Researcher: The target is the CRISPR system Cms protein Csm2, from Bacteroidota.

Target sequence: MANQNFNQQQRGANYGRPTASQHEPVNLKSYDFKKWIKSQIDNKTVEFADKFGMQIKIGGLTTSQIRNFFGEMRRIQMKGFENQKPSFFLLKPKLAYAVKRHDNKGMRNFYELFDEVYRLIDVENVVEGEKNYKNMMEIMEAVLAYHKFHGGRE

Starting minibinder: QNITARDIERALEKMSDELKELFREALYADFNGDPDAKAKAQRALDKAEKEGDPEVIRVVRAFYDTL

Modeller: All structures and binding changes here are computed predictions, not measurements.

Researcher: Does Leu27Ile/Tyr28Lys in the binder make predicted binding tighter, looser or the same?

Modeller: Much looser, with no reliable pose. In the parent sequence, Leu27 rests against the target's Pro93 and Lys94, while Tyr28 lies along Tyr97, Ala98, Arg101 and His102, hydrogen-bonding to the last. Lysine may be repelled by Arg101, though either mutation could be responsible.

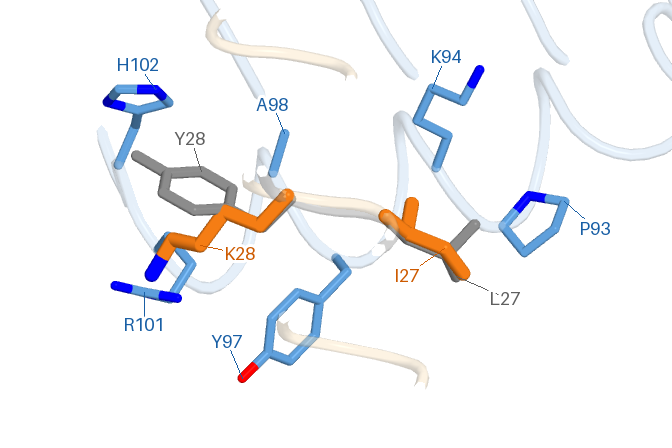
Leu27Ile/Tyr28Lys on the parent's pose near Pro93, Lys94 and Arg101, with old side chains gray, new ones orange and target residues blue. Each close-up shows one of several predicted models, with close polar atoms joined by dashes; the text goes by what most predictions agree on, which may be fewer bonds.

Researcher: Would Phe23Tyr/Phe31Pro hurt the binder's grip?

Modeller: Yes, severely in the prediction, which finds no convincing complex. Phe23 only grazes the target's Leu90, but Phe31 fills a pocket formed by Gln65, Ile66, Phe69, Lys94, Leu95, Ala98 and Met107. Proline would probably leave it empty and distort the binder's second helix.

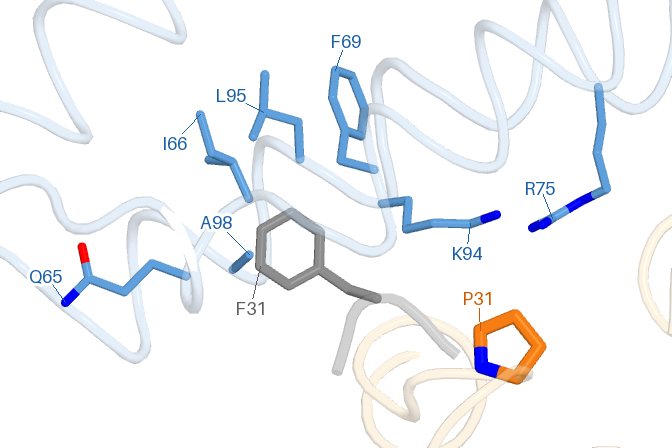
Phe31Pro on the parent's pose, among the target's Gln65, Phe69 and Leu95.

Researcher: Does Ile8Phe/Phe31Tyr retain, exceed or fall short of the parent's binding?

Modeller: It is predicted to fall far short, without a dependable pose. Ile8 sits against the target's Phe89 and Leu90, where a ring might not fit, while tyrosine brings a hydroxyl into a largely nonpolar pocket. This design cannot separate the two effects.

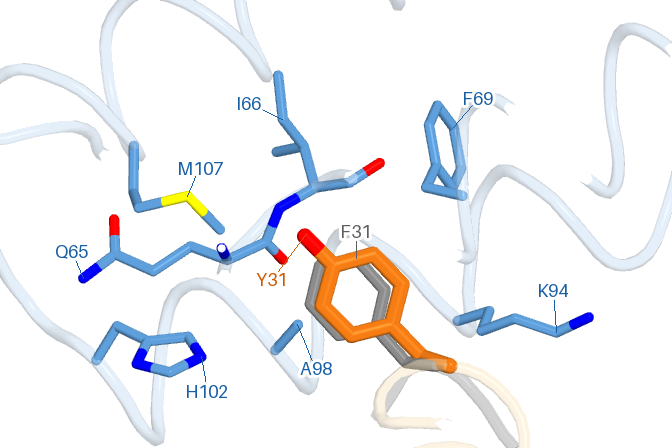
Phe31Tyr on the parent's pose, near the target's Gln65, Phe69 and Met107.

Researcher: Suppose I claim Ala5Phe/Asp30Glu binds better. Do you agree?

Modeller: No, modelled binding is far worse, and the placement is uncertain. Ala5, in the first helix, touches the target's Phe89, and Asp30 forms a salt bridge with Lys94. Glutamate keeps the charge but reaches further, and phenylalanine adds considerable bulk, so crowding is plausible.

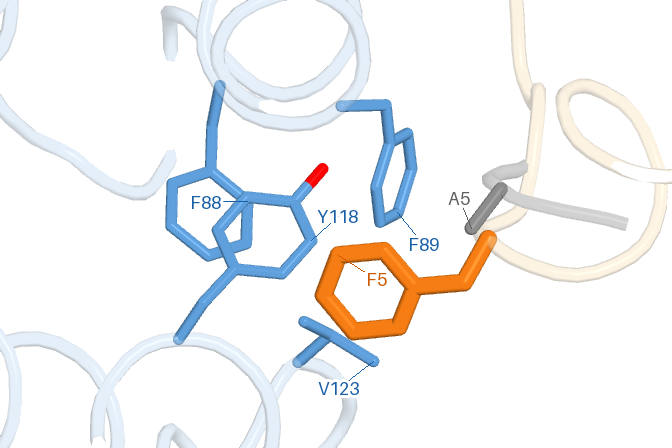
Ala5Phe beside the target's Phe89 and Tyr118.

Researcher: What is the verdict on Phe31Tyr/Phe63Leu?

Modeller: Tighter, by prediction, so this becomes the parent sequence. Tyr31 gives up the target's Ile66 and Met107 but stays in the pocket, hydrogen-bonding to the Gln65 backbone and, through its own backbone, to Asn68. Leu63, in the fourth helix, keeps the Leu90 contact. Credit cannot be divided, but tyrosine evidently can fit, which points to Ile8Phe in the earlier loss.

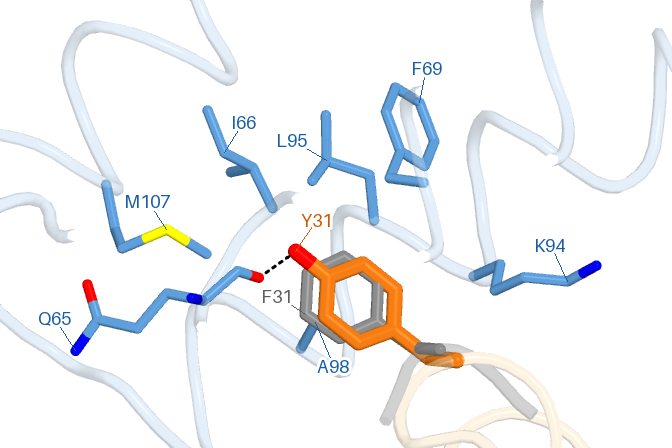
Phe31Tyr among the target's Gln65, Phe69, Lys94 and Leu95.

Researcher: Would Tyr28Gln/Tyr31Leu weaken the hold?

Modeller: Yes, it is expected to. Gln28 merely brushes the target's Tyr97 and Arg101, losing the His102 hydrogen bond. Leu31 loses the Gln65 bond and lies against Asn68, Glu72 and Lys94. The binder seems to shift, gaining a salt bridge from its Glu9 to Lys92 but bringing its Asp30 near the like-charged Glu72.

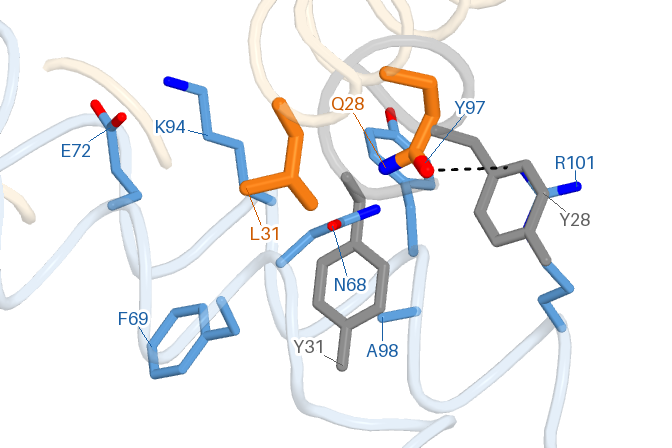
Tyr28Gln/Tyr31Leu near the target's Asn68, Glu72, Tyr97 and Arg101.

Researcher: How does Ile3Ala/Gly33Asp compare with the parent sequence?

Modeller: It falls well short in the prediction, with no settled binding position. Both are loop residues: Ile3 leans on the target's Pro86, and Gly33 skims Asn68. Alanine offers less nonpolar surface, and aspartate may restrict a backbone that needs glycine's freedom.

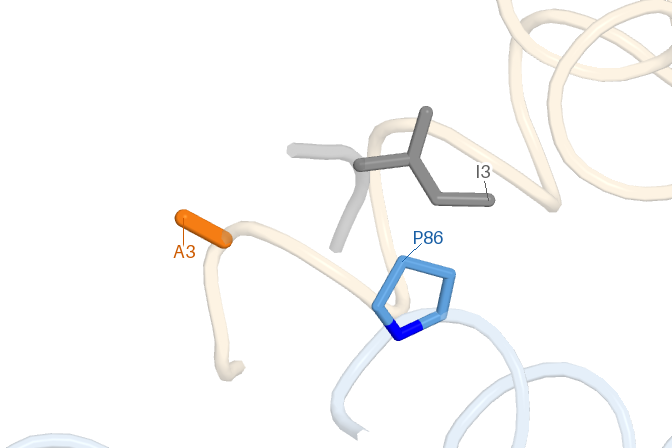
Ile3Ala on the parent's pose, beside the target's Pro86.

Researcher: Arg24Glu/Leu27Tyr is a better binder. Agree or disagree?

Modeller: Disagree; it is computed to be much worse, and no trustworthy pose emerges. Arg24 lies against the target's Tyr97, and Leu27 against Pro93 and Lys94. Tyrosine may be too large there, though the charge reversal could also matter.

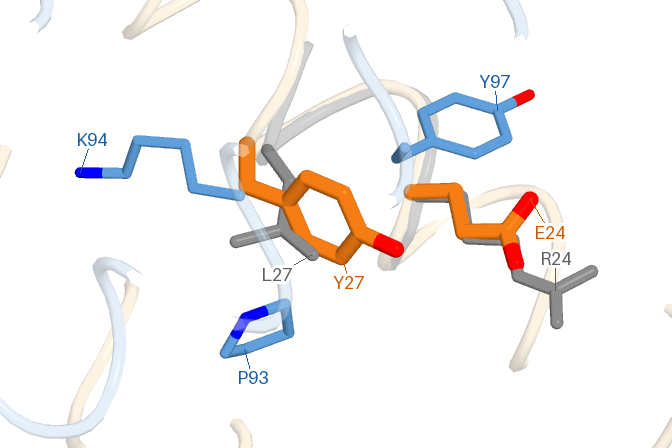
Arg24Glu/Leu27Tyr on the parent's pose, near the target's Pro93, Lys94 and Tyr97.

Researcher: Is Arg24Gln/Tyr31Glu tighter, looser or the same?

Modeller: Far looser, as modelled, with no credible complex. Glutamine shortens the side chain facing the target's Tyr97. The likelier problem is glutamate, which would replace the ring beside Phe69, Leu95 and Ala98 with a charge that is costly to bury.

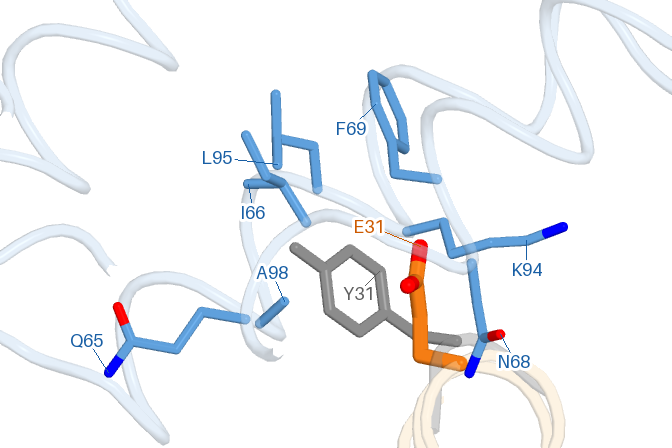
Tyr31Glu on the parent's pose, among the target's Phe69, Leu95 and Ala98.

Researcher: Would Arg24Gly/Asp30Ser hurt binding?

Modeller: No, predicted binding improves greatly, making this the new parent sequence. Gly24 hardly reaches the target's Tyr97. Ser30 trades the salt bridge with Lys94 for a hydrogen bond and close packing, and Tyr31 loses its backbone bond to Asn68. Smaller residues may let the helix seat better, but neither the contacts nor this pairing show which mutation helps.

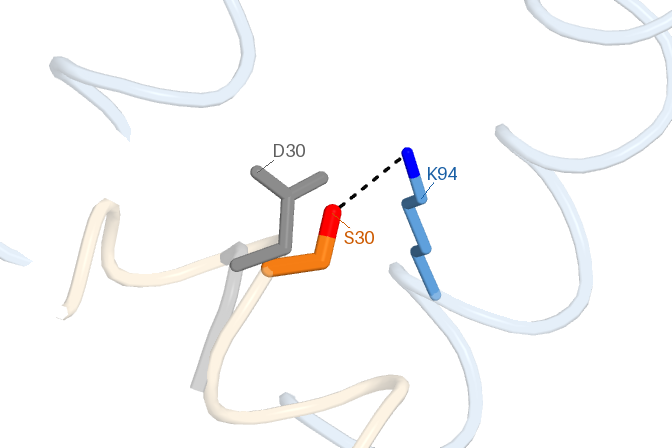
Asp30Ser beside the target's Lys94.

Researcher: Does Gln1Ser/Thr66Val retain, exceed or fall short of that binding?

Modeller: It roughly retains it in the prediction, and the parent sequence stays. Ser1 loses most of glutamine's contact with the target's Pro86. Val66, similar in shape to threonine, still only brushes Pro86, Ser87 and Leu90, while the binder's Ile3 picks up Leu90. These edge positions appear to tolerate modest changes.

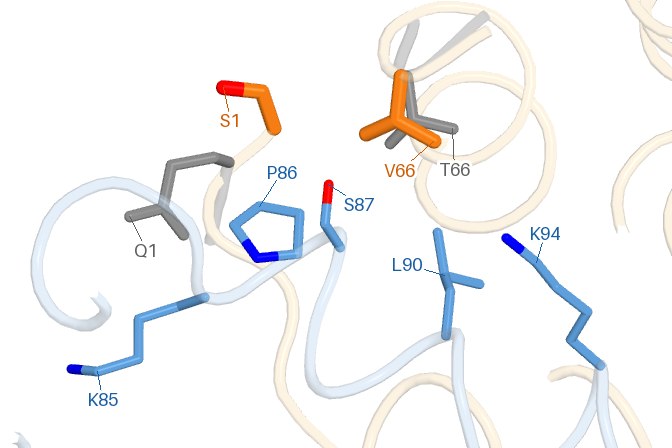
Gln1Ser/Thr66Val near the target's Pro86, Ser87 and Leu90.

Researcher: Would you agree that Gln1Ser/Gly33Lys binds better?

Modeller: No, it is predicted to bind worse. Lys33 gains packing with the target's Asn68 and a salt bridge to Glu72, so its contacts don't explain the decline. Since Gln1Ser was just tolerated, losing the loop's glycine is the likelier cause, consistent with the Gly33Asp design.

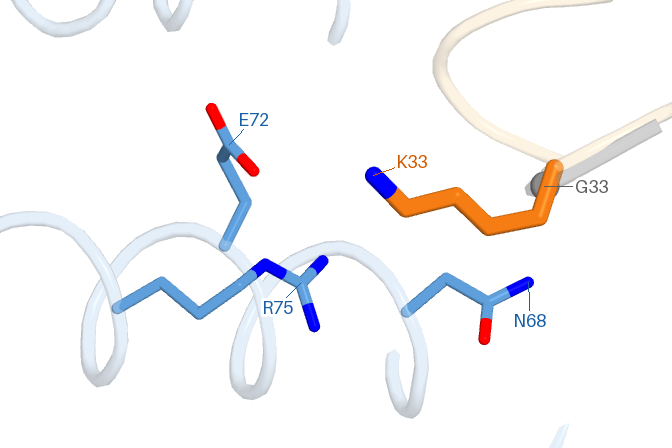
Gly33Lys near the target's Asn68, Glu72 and Arg75.

Researcher: And your verdict on Tyr31Leu/Thr66Val?

Modeller: Looser, the prediction says. Leu31 keeps only the target's Phe69 from the pocket and cannot make the hydroxyl's bond to Gln65, while the binder's Ser30 loses its packing against Lys94. Val66 was tolerated before, so the missing ring is probably responsible.

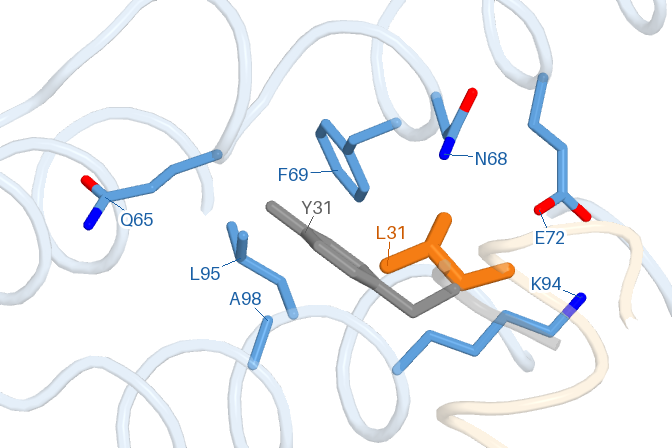
Tyr31Leu among the target's Gln65, Phe69 and Lys94.

Researcher: Would Tyr28Asn/Arg43Lys loosen the grip?

Modeller: No, computed binding holds about steady, leaving the parent sequence in place. Asn28 keeps the target's Arg101 but loses Ala98 and His102, while Tyr31 regains its backbone bond to Asn68. Position 43, in the third helix, makes no lasting contact either way. Tyr28 seems less essential than its contacts suggest.

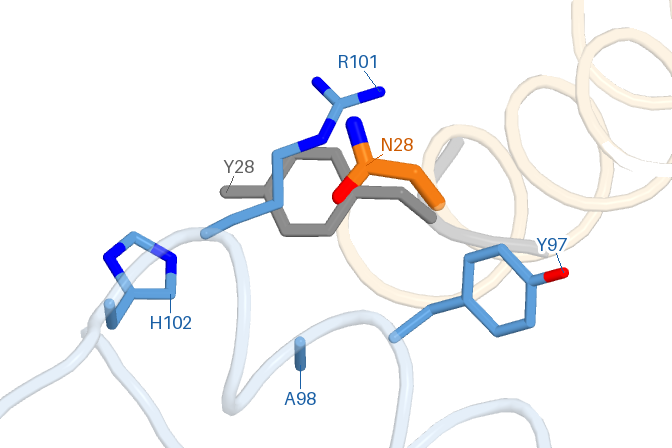
Tyr28Asn beside the target's Ala98, Arg101 and His102.

Researcher: Where does Ala5Gly/Glu25Lys stand against the parent sequence?

Modeller: Far below it in predicted binding. Gly5 loses most of alanine's contact with the target's Phe89, though the binder's Thr4 now meets that ring. Neither residue at 25 makes a stable contact. Glycine may destabilize the first helix, and lysine may disfavor the nearby Arg101, which Glu25 paired with in the starting design.

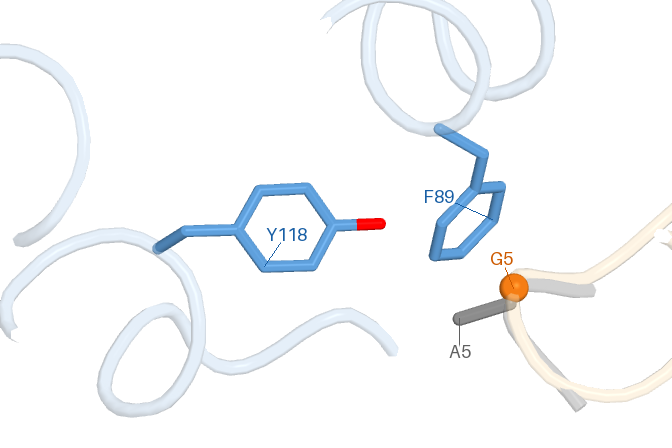
Ala5Gly near the target's Phe89 and Tyr118.

Researcher: My claim is that Asn32Thr/Thr66Leu binds better. Do you agree?

Modeller: No, it is expected to bind worse. Thr32 keeps the backbone hydrogen bond to the target's Asn68, and Leu66 presses more closely on Pro86 and Ser87, so the contacts offer no explanation. Threonine's branched side chain might suit the end of the second helix poorly.

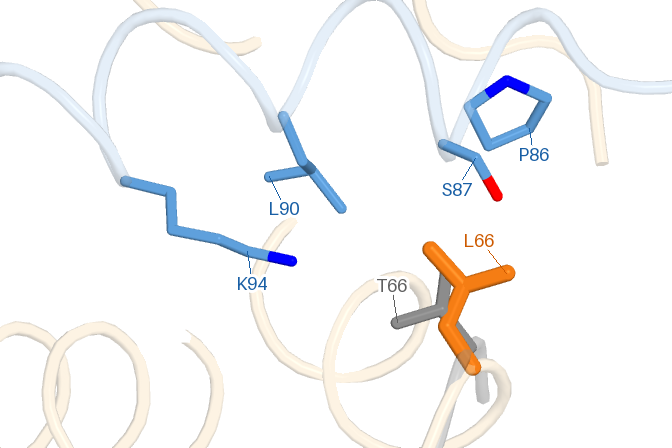
Thr66Leu near the target's Pro86, Ser87 and Leu90.

Researcher: Does Gly24Leu/Tyr28Arg come out tighter, looser or the same?

Modeller: Much looser in the prediction, with no reliable pose. Leucine restores bulk beside the target's Tyr97, and arginine replaces the ring next to Arg101 and His102. Given that neutral asparagine was tolerated at 28 and the lysine design also collapsed, charge repulsion is plausible, though unproven.

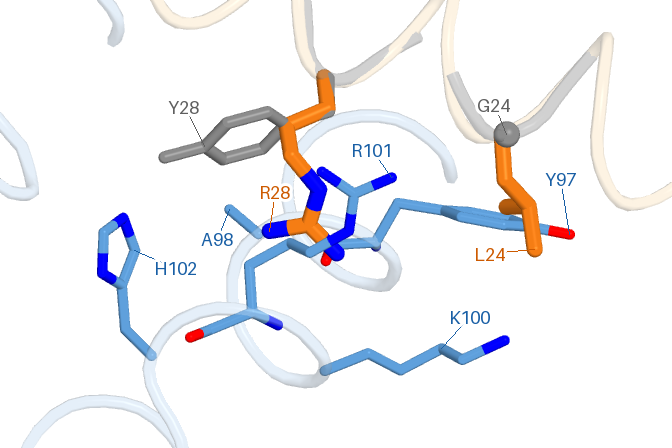
Gly24Leu/Tyr28Arg on the parent's pose, near the target's Tyr97, Arg101 and His102.

Researcher: Which design is best overall?

Modeller: The one carrying Arg24Gly/Asp30Ser/Phe31Tyr/Phe63Leu, which has a confident modelled interface and is predicted to bind far better than the start.

Final sequence: QNITARDIERALEKMSDELKELFGEALYASYNGDPDAKAKAQRALDKAEKEGDPEVIRVVRALYDTL

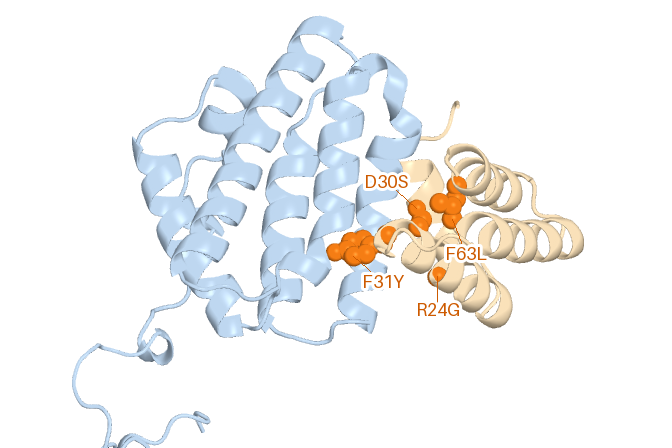
The whole final complex, with the target pale blue, the binder pale orange and side chains that differ from the start as orange spheres.

Researcher: What does this target want from a binder?

Modeller: The predictions favor an aromatic ring at binder position 31, filling the pocket around the target's Phe69, Leu95 and Ala98, with tyrosine able to bond to the Gln65 backbone. Along the same helix, they favor Gly24 together with a small polar Ser30 against Lys94, Leu27 against Pro93, Lys94 and Tyr97, and a neutral residue at 28 facing Arg101. The binder's Asn32 backbone bonds to Asn68, and position 33 seems best left as glycine. Modest nonpolar side chains, the binder's Ala5, Ile8 and Leu63, cover the target's Phe89 and Leu90.

Because the mutations came in pairs, the cautions are inferences: avoid leucine, proline or glutamate at 31, positive charge at 25 or 28, large rings at 5, 8 or 27, and glycine at 5. An added salt bridge or closer contact does not by itself improve predicted binding.